# Changing a nanobody against a type I restriction enzyme R protein domain

The target is a type I restriction enzyme R protein N-terminal domain-containing protein from a Bacteroidota bacterium.

Target sequence: MKETLYDPVRRRVVVATPEEKVRQGFIHTLLKQGYPLSAIQVEYKVGRGRFDVAVLKQDGSLWLLAECKASSTAAAESQWLRTWAQLRRYAQALPPVHHWVVVWGSHVWCWKADTGQLLEALPPYPA

Starting nanobody, numbered sequentially along the chain: DVQLVESGGGLVQPGGSLRLSCAASESTLSKYFMAWYRQGPGEQRELVAVITTEGKTGYADSVKGRFTISRDNAKNMVYLLMSNLRPEDTAVYYCNRLLAPPWGQGTQVTVSS

Predicted structure:
């Protein structure tokens, strides 16, 4: 018996893999904080990259790009390094984005893209 | 604006050790994930080590077990302790905030017998 979740962005039931649970938990967090559902995209392609979650501003520009990872044990360090190296490369090659996000299990890290400053919380969605 | 200065490089024999330092002159580093990168002759820059704001670390496979990244937030410093150095570790080493743009000058490490 496979556990499933409803994905409101894709409007379908999806298999609740560990990574999908992380993605849907993050989507729920965004919605609870007042982000409009219509601004949220999943499996978002930009340049040569693909991101688990993207949030667009009303004008179509990128508010945040997020990678979602299920928690793991001893392999976590190399997965961290690869994720962060990928984000650094993307920051140099992609259109401007306001925030980079990594969601790792229940932890959320959000950075201002222009300074690299780690924020204490997800920023509010801009009106 | 954060300006970062790397130091501590030099010429060392294989098997030797060096401690690289990274200082910020005008900003507090404690709010940033910090990283060491390196670029060998004719190579692209690669991420070598990362340290989070909480002190968790990550390393490239090529240096795991030999290099240690650390931070001292009270002194506003980041370090890379390199031990059991090999000729392939020869590179210019750069300290930077994990997701911020420009590179500093770096510090040269040369491992040669």
């Amino acid at each position: 018996m496979k556990e499933t979740l409803y994905d409101p962005v894709r409007r379908r039931v999806v298999v609740a893999t560990p990574e999908e649970k992380v993605r849907q938990g993050f989507i729920h967090t965004l919605l609870k904080q007042g982000y409009p559902l219509s601004a949220i995209q999943v499996e978002y392609k930009v340049g040569r990259g693909r991101f688990d979650v993207a949030v667009l501003k009303q004008d179509g520009s990128l508010w945040l790009l997020a990678e979602c990872k299920a928690s793991s044990t001893a392999a976590a360090e190399s997965q961290w390094l690869r994720t962060w190296a990928q984000l650094r490369r993307y920051a140099q090659a992609l259109p401007p984005v306001h925030h980079w996000v990594v969601v790792w299990g229940s932890h959320v890290w959000c950075w201002k893209a222009d300074t690299g400053q780690l924020l204490e919380a997800l920023p509010p969605y801009p009106a | 604006d954060v300006q970062l200065v790397e130091s501590g490089g030099g010429l060392v024999q294989p098997g030797g050790s060096l401690r690289l330092s990274c200082a910020a002159s005008e900003s507090t580093l404690s709010k940033y994930f910090m990283a060491w990168y390196r670029q060998g002759p004719g190579e692209q820059r690669e991420l070598v080590a990362v340290i989070t704001t909480e002190g968790k670390t990550g390393y490239a496979d090529s240096v795991k077990g030999r290099f240690t990244i650390s931070r001292d937030n009270a002194k506003n410093m980041v370090y890379l302790l390199m031990s059991n150095l090999r000729p392939e570790d020869t590179a210019v080493y750069y300290c930077n905030r994990l997701l911020a743009p420009p590179w500093g000058q770096g510090t040269q490490v040369t491992v040669s017998s």

All structures and binding effects described here are predicted by computation, not measured in a laboratory.

## Phenylalanine in place of Tyr32

With phenylalanine at nanobody position 32, in CDR1, predicted binding is essentially unchanged. Both rings lie against Gly116 and Gln117 in a target loop, so the tyrosine hydroxyl seems to contribute little. The starting design remains the running best.

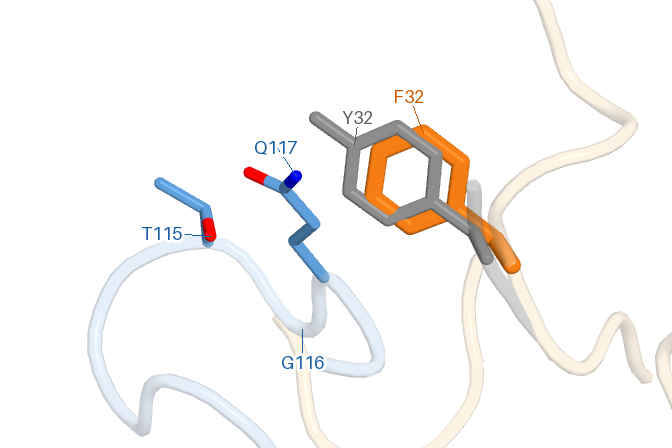
Phenylalanine in place of Tyr32 near target Gly116 and Gln117, with the old side chain gray, the new one orange and target residues blue. These views use one predicted model apiece and draw its polar contacts as dashes; the discussion ignores those that don't recur across predictions.

## Arginine in place of Leu98

Arginine at this CDR3 position ranks far worse. Leucine rests on the target's helical Trp84 and hydrogen-bonds through its backbone to target Arg88, whereas the mutant has no reliable docking arrangement. A positive charge probably fits poorly so close to Arg88.

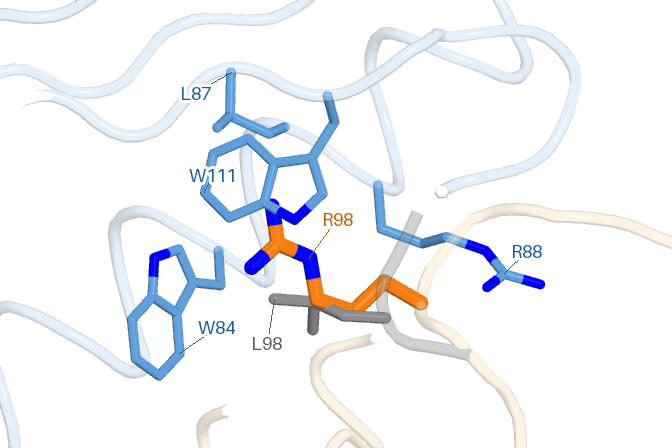
Arginine in place of Leu98, overlaid on the earlier pose near target Trp84 and Arg88.

## Valine in place of Phe33

This CDR1 mutant is predicted to bind much more weakly, and its placement becomes uncertain. Phenylalanine touches target Trp84, Trp109, Trp111 and Leu118. Valine is also hydrophobic, but is probably too short to span that surface.

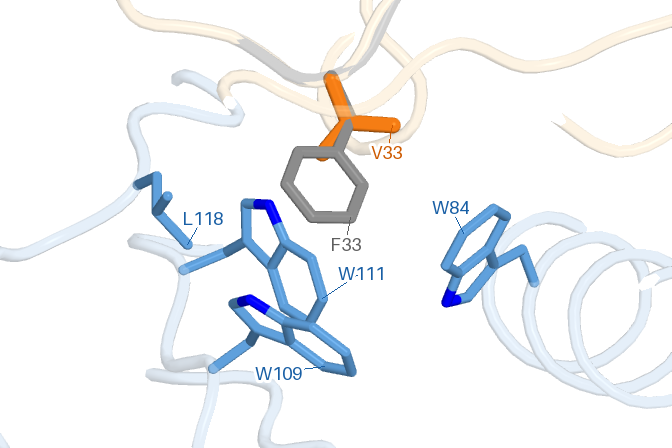
Valine in place of Phe33, overlaid on the earlier pose near target Trp84, Trp109 and Trp111.

## Histidine in place of Tyr32, phenylalanine in place of Thr53, valine in place of Leu98

With one change in each CDR, the mutant ranks far worse and cannot be docked with confidence. Thr53, in CDR2, only grazes target Leu118, while the other two changes alter established packing against the target's loop and helix. The blame cannot be apportioned.

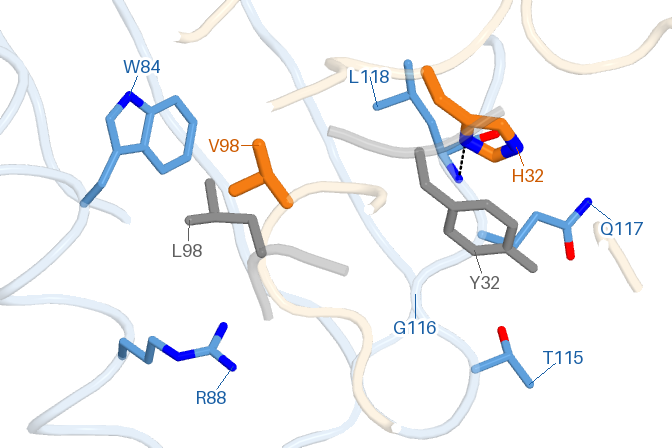
Histidine in place of Tyr32 and valine in place of Leu98, near target Trp84, Gly116 and Gln117.

## Arginine in place of Tyr32, threonine in place of Glu54, glutamine in place of Asn96

Together these changes greatly reduce predicted binding, leaving no dependable model of the complex. Glu54 in CDR2 has no lasting target contact, and Asn96 in CDR3 just brushes target Arg88. Losing the ring at 32 is a plausible cause, though it is not isolated.

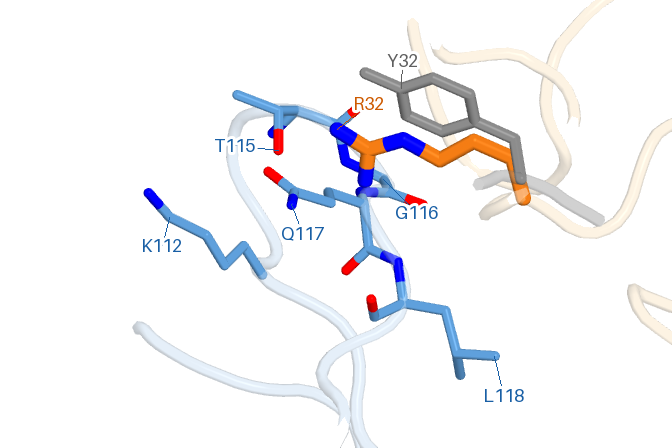
Arginine in place of Tyr32, overlaid on the earlier pose near target Gly116 and Gln117.

## Aspartate in place of Tyr32, alanine in place of Glu54, tryptophan in place of Tyr59

This combination is expected to be a much weaker binder, with no settled orientation. Aspartate may be too small and polar to replace the ring at 32. However, the mutant also enlarges CDR2's Tyr59, which lightly touches target Glu77 and Leu81.

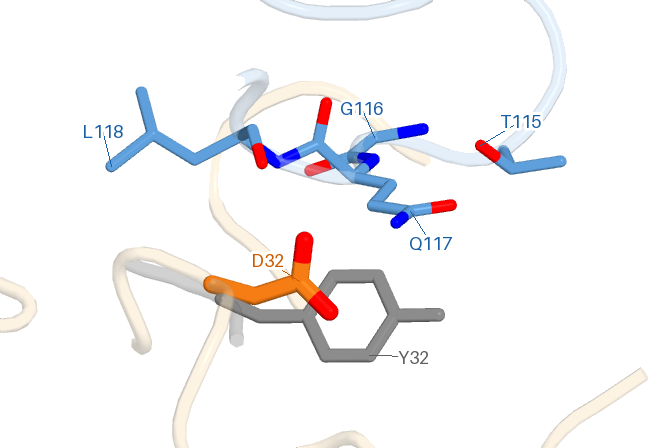
Aspartate in place of Tyr32, overlaid on the earlier pose near target Gly116 and Gln117.

## Aspartate in place of Tyr32, proline in place of Phe33, isoleucine in place of Leu99

The mutant ranks far worse, and its position on the target is unresolved. CDR1 loses both aromatic rings, and proline restricts its backbone. That seems more disruptive than the conservative CDR3 change at Leu99, which contacts target Leu87, Trp100 and Trp111.

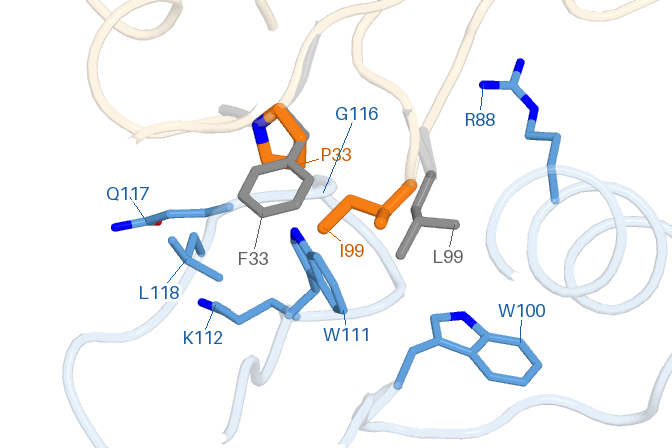
Proline in place of Phe33 and isoleucine in place of Leu99, overlaid on the earlier pose near target Trp100, Trp111 and Leu118.

## Lysine in place of Gly58, isoleucine in place of Leu99, glycine in place of Pro101

These three changes greatly improve predicted binding, and the mutant becomes the running best. In CDR2, where glycine hardly reaches the target, Lys58 lies along helical Glu77, Trp80, Leu81 and Trp84. In CDR3, Ile99 packs against target Leu87, Trp111 and Gly116, while Gly101 forms a backbone hydrogen bond to target Arg88 that proline lacks.

Target Glu77 also gains a salt bridge with nanobody Lys64 and a hydrogen bond with the backbone of nanobody Tyr59. Longer reach and a freer backbone may both help, but no single change can be credited.

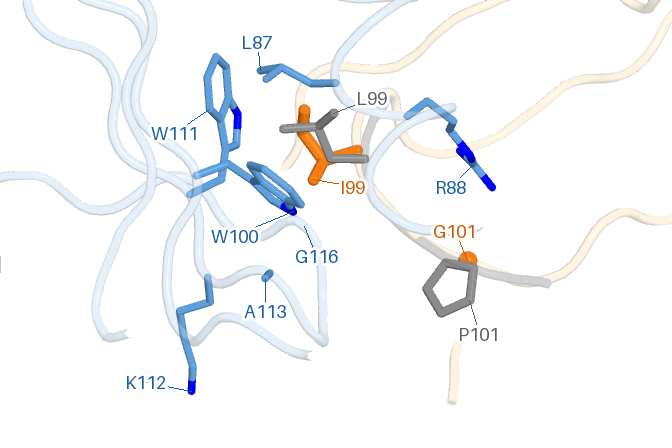
Isoleucine in place of Leu99 and glycine in place of Pro101, near target Leu87, Arg88 and Trp111.

## Histidine in place of Thr57, isoleucine in place of Leu98, arginine in place of Gly101

Against the new running best, this mutant ranks far worse. CDR2's position 57 still only skims target Glu77, Arg101 keeps the backbone bond to target Arg88, and Ile98 even adds contacts with target Trp111 and Arg88. Elsewhere, nanobody Leu47, Ile99 and Ala100 lose packing against target Ala85, Leu87 and Thr115, respectively. These mixed shifts do not readily explain so large a drop.

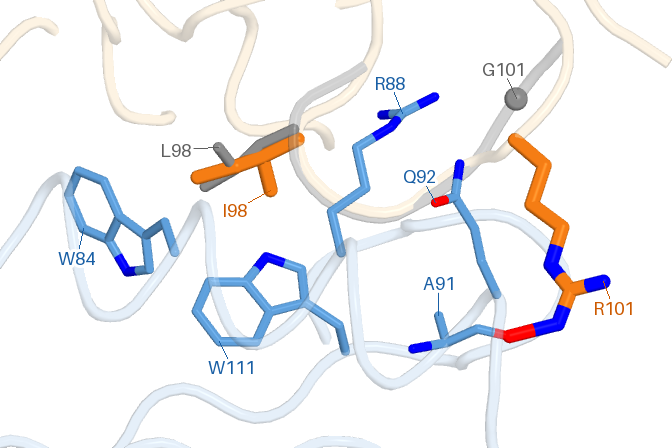
Isoleucine in place of Leu98 and arginine in place of Gly101, near target Trp84, Arg88 and Trp111.

## Tyrosine in place of Thr52

With tyrosine at this CDR2 position, the nanobody is predicted to bind more tightly, and the change is carried forward. Threonine makes no steady contact, but tyrosine both packs against and hydrogen-bonds to target Trp84. Framework Leu47 also reaches Trp84, although nanobody Phe33 and Lys58 lose some packing. A long ring with a polar tip appears to suit this aromatic surface.

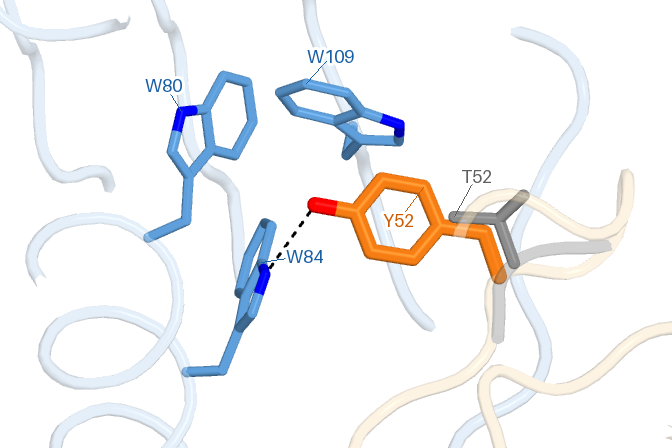
Tyrosine in place of Thr52, near target Trp80, Trp84 and Trp109.

## Aspartate in place of Phe33, aspartate in place of Tyr52, methionine in place of Leu98

Predicted binding is sharply reduced, and no convincing complex emerges. All three original side chains touch target Trp84. Trading two rings for negative charges probably leaves the target's tryptophans poorly covered; methionine's own effect is unknown.

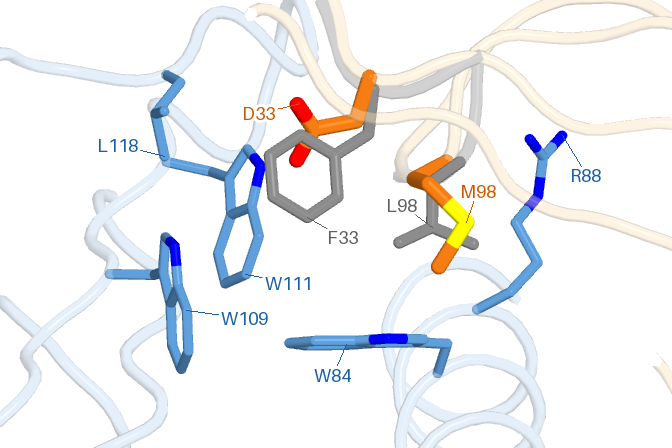
Aspartate in place of Phe33 and methionine in place of Leu98, overlaid on the earlier pose near target Trp84, Trp109 and Trp111.

## Valine in place of Leu98

Made alone, this CDR3 change ranks worse. Valine still touches target Trp84, but the backbone hydrogen bond to target Arg88 disappears. Its shorter side chain, branched close to the backbone, may seat the loop less well.

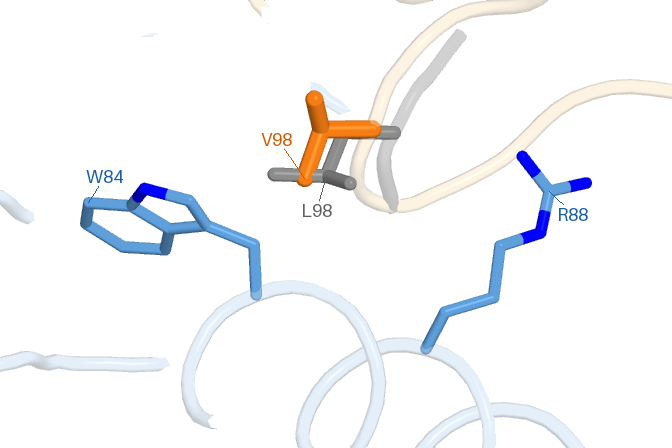
Valine in place of Leu98, near target Trp84 and Arg88.

## Asparagine in place of Phe33, alanine in place of Lys58, leucine in place of Ile99

A much weaker binder is expected, with no trustworthy pose. The changes remove the ring contacting target Trp84, Trp109 and Trp111 and shorten the side chain lying on target Glu77 and Trp80. Leucine works at 99 in the starting design, making it the least likely cause.

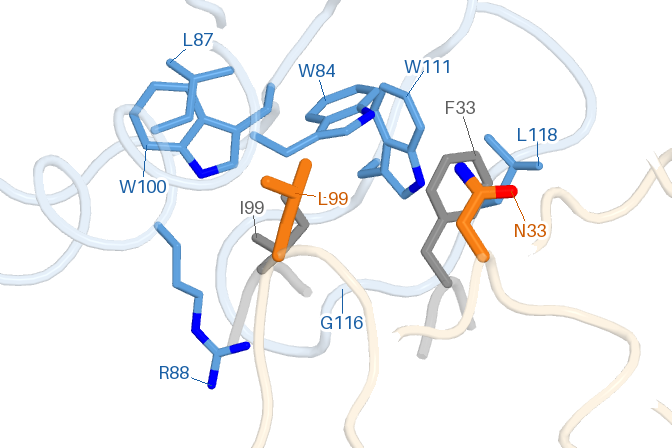
Asparagine in place of Phe33 and leucine in place of Ile99, near target Trp84, Trp100 and Trp111.

## Aspartate in place of Glu54, lysine in place of Tyr59, asparagine in place of Arg97

This mutant ranks better and becomes the running best. Neither new CDR2 residue contacts the target steadily, and position 59 loses its backbone bond to target Glu77. In CDR3, Asn97 keeps arginine's hydrogen bonds with target Arg88 and Thr115.

Framework Tyr37 and Gln44 gain hydrogen bonds to target Arg88 and Arg89, respectively. Nanobody Phe33 regains target Leu118 but, like Leu47 and Val50, leaves target Trp84. Removing a positive charge near the target's arginines may help, though the changes are not tested separately.

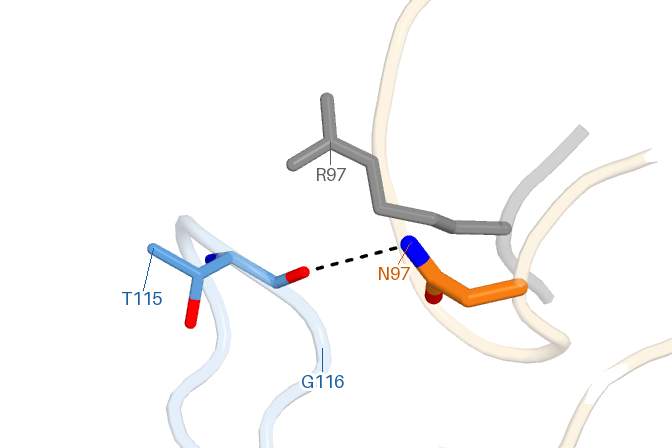
Asparagine in place of Arg97, near target Thr115 and Gly116.

## Phenylalanine in place of Leu98

The larger CDR3 side chain is predicted to bind more weakly. It keeps leucine's contacts and adds target Trp80, while nanobody Asn96 bonds to target Arg88. However, nanobody Phe33, Arg45 and Leu47 lose contacts with target Leu118, Arg89 and Leu81, respectively. The bulk may push other parts of the interface apart.

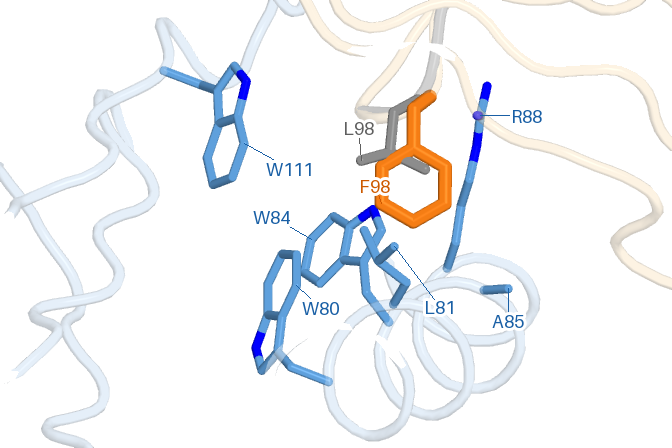
Phenylalanine in place of Leu98, near target Trp80, Leu81 and Trp84.

## Arginine in place of Ile99

Arginine here ranks far worse, and the docking becomes unreliable. Isoleucine sits against target Trp84, Trp111 and Gly116, a largely nonpolar site where burying a charge is probably costly.

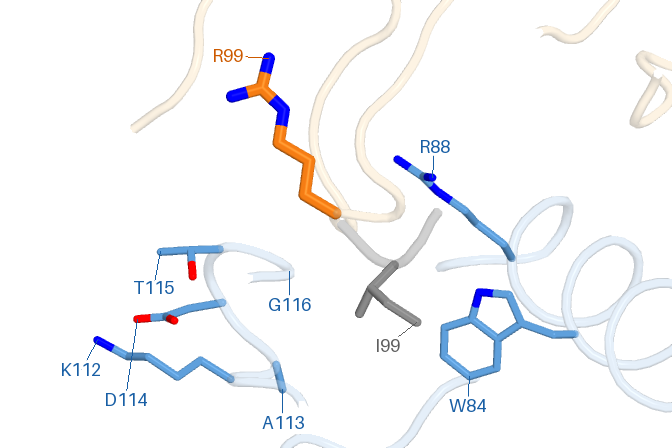
Arginine in place of Ile99, overlaid on the earlier pose near target Trp84, Arg88 and Gly116.

## The resulting design and the target's preferences

The best design carries Tyr52, Asp54, Lys58, Lys59, Asn97, Ile99 and Gly101. It ranks far better than the start, and its interface is confidently modelled.

Final sequence: DVQLVESGGGLVQPGGSLRLSCAASESTLSKYFMAWYRQGPGEQRELVAVIYTDGKTKKADSVKGRFTISRDNAKNMVYLLMSNLRPEDTAVYYCNNLIAGPWGQGTQVTVSS

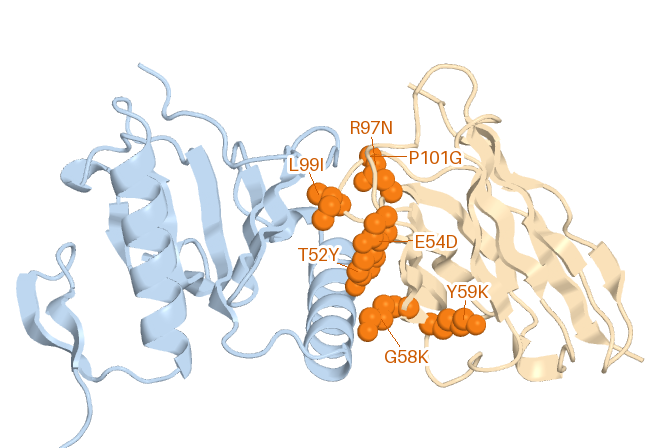
The final complex, with the target pale blue, the nanobody pale orange and side chains that differ from the start as orange spheres.

The predictions favor hydrophobic cover for target Leu81, Trp84, Trp109 and Trp111. On the nanobody, that means phenylalanine at 33, leucine at 98, and isoleucine or leucine at 99. Tyrosine is favored at 52, where it finally packs against target Trp109 and hydrogen-bonds to target Glu77. Either tyrosine or phenylalanine serves at 32, against the target loop.

Polar contacts surround this core. The nanobody backbone at 97, 98, 100 and 101 bonds to target Arg88, framework residues engage target Arg88 and Arg89, and nanobody Lys56 pairs with target Glu77. Lys58, Asn97 and Gly101 are worth keeping, though each is supported only in combination.

The predictions argue against shrinking Phe33, putting arginine at 98 or 99, or moving to the smaller valine or larger phenylalanine at 98. Extra contacts at one position are no guarantee of a better design when others are lost.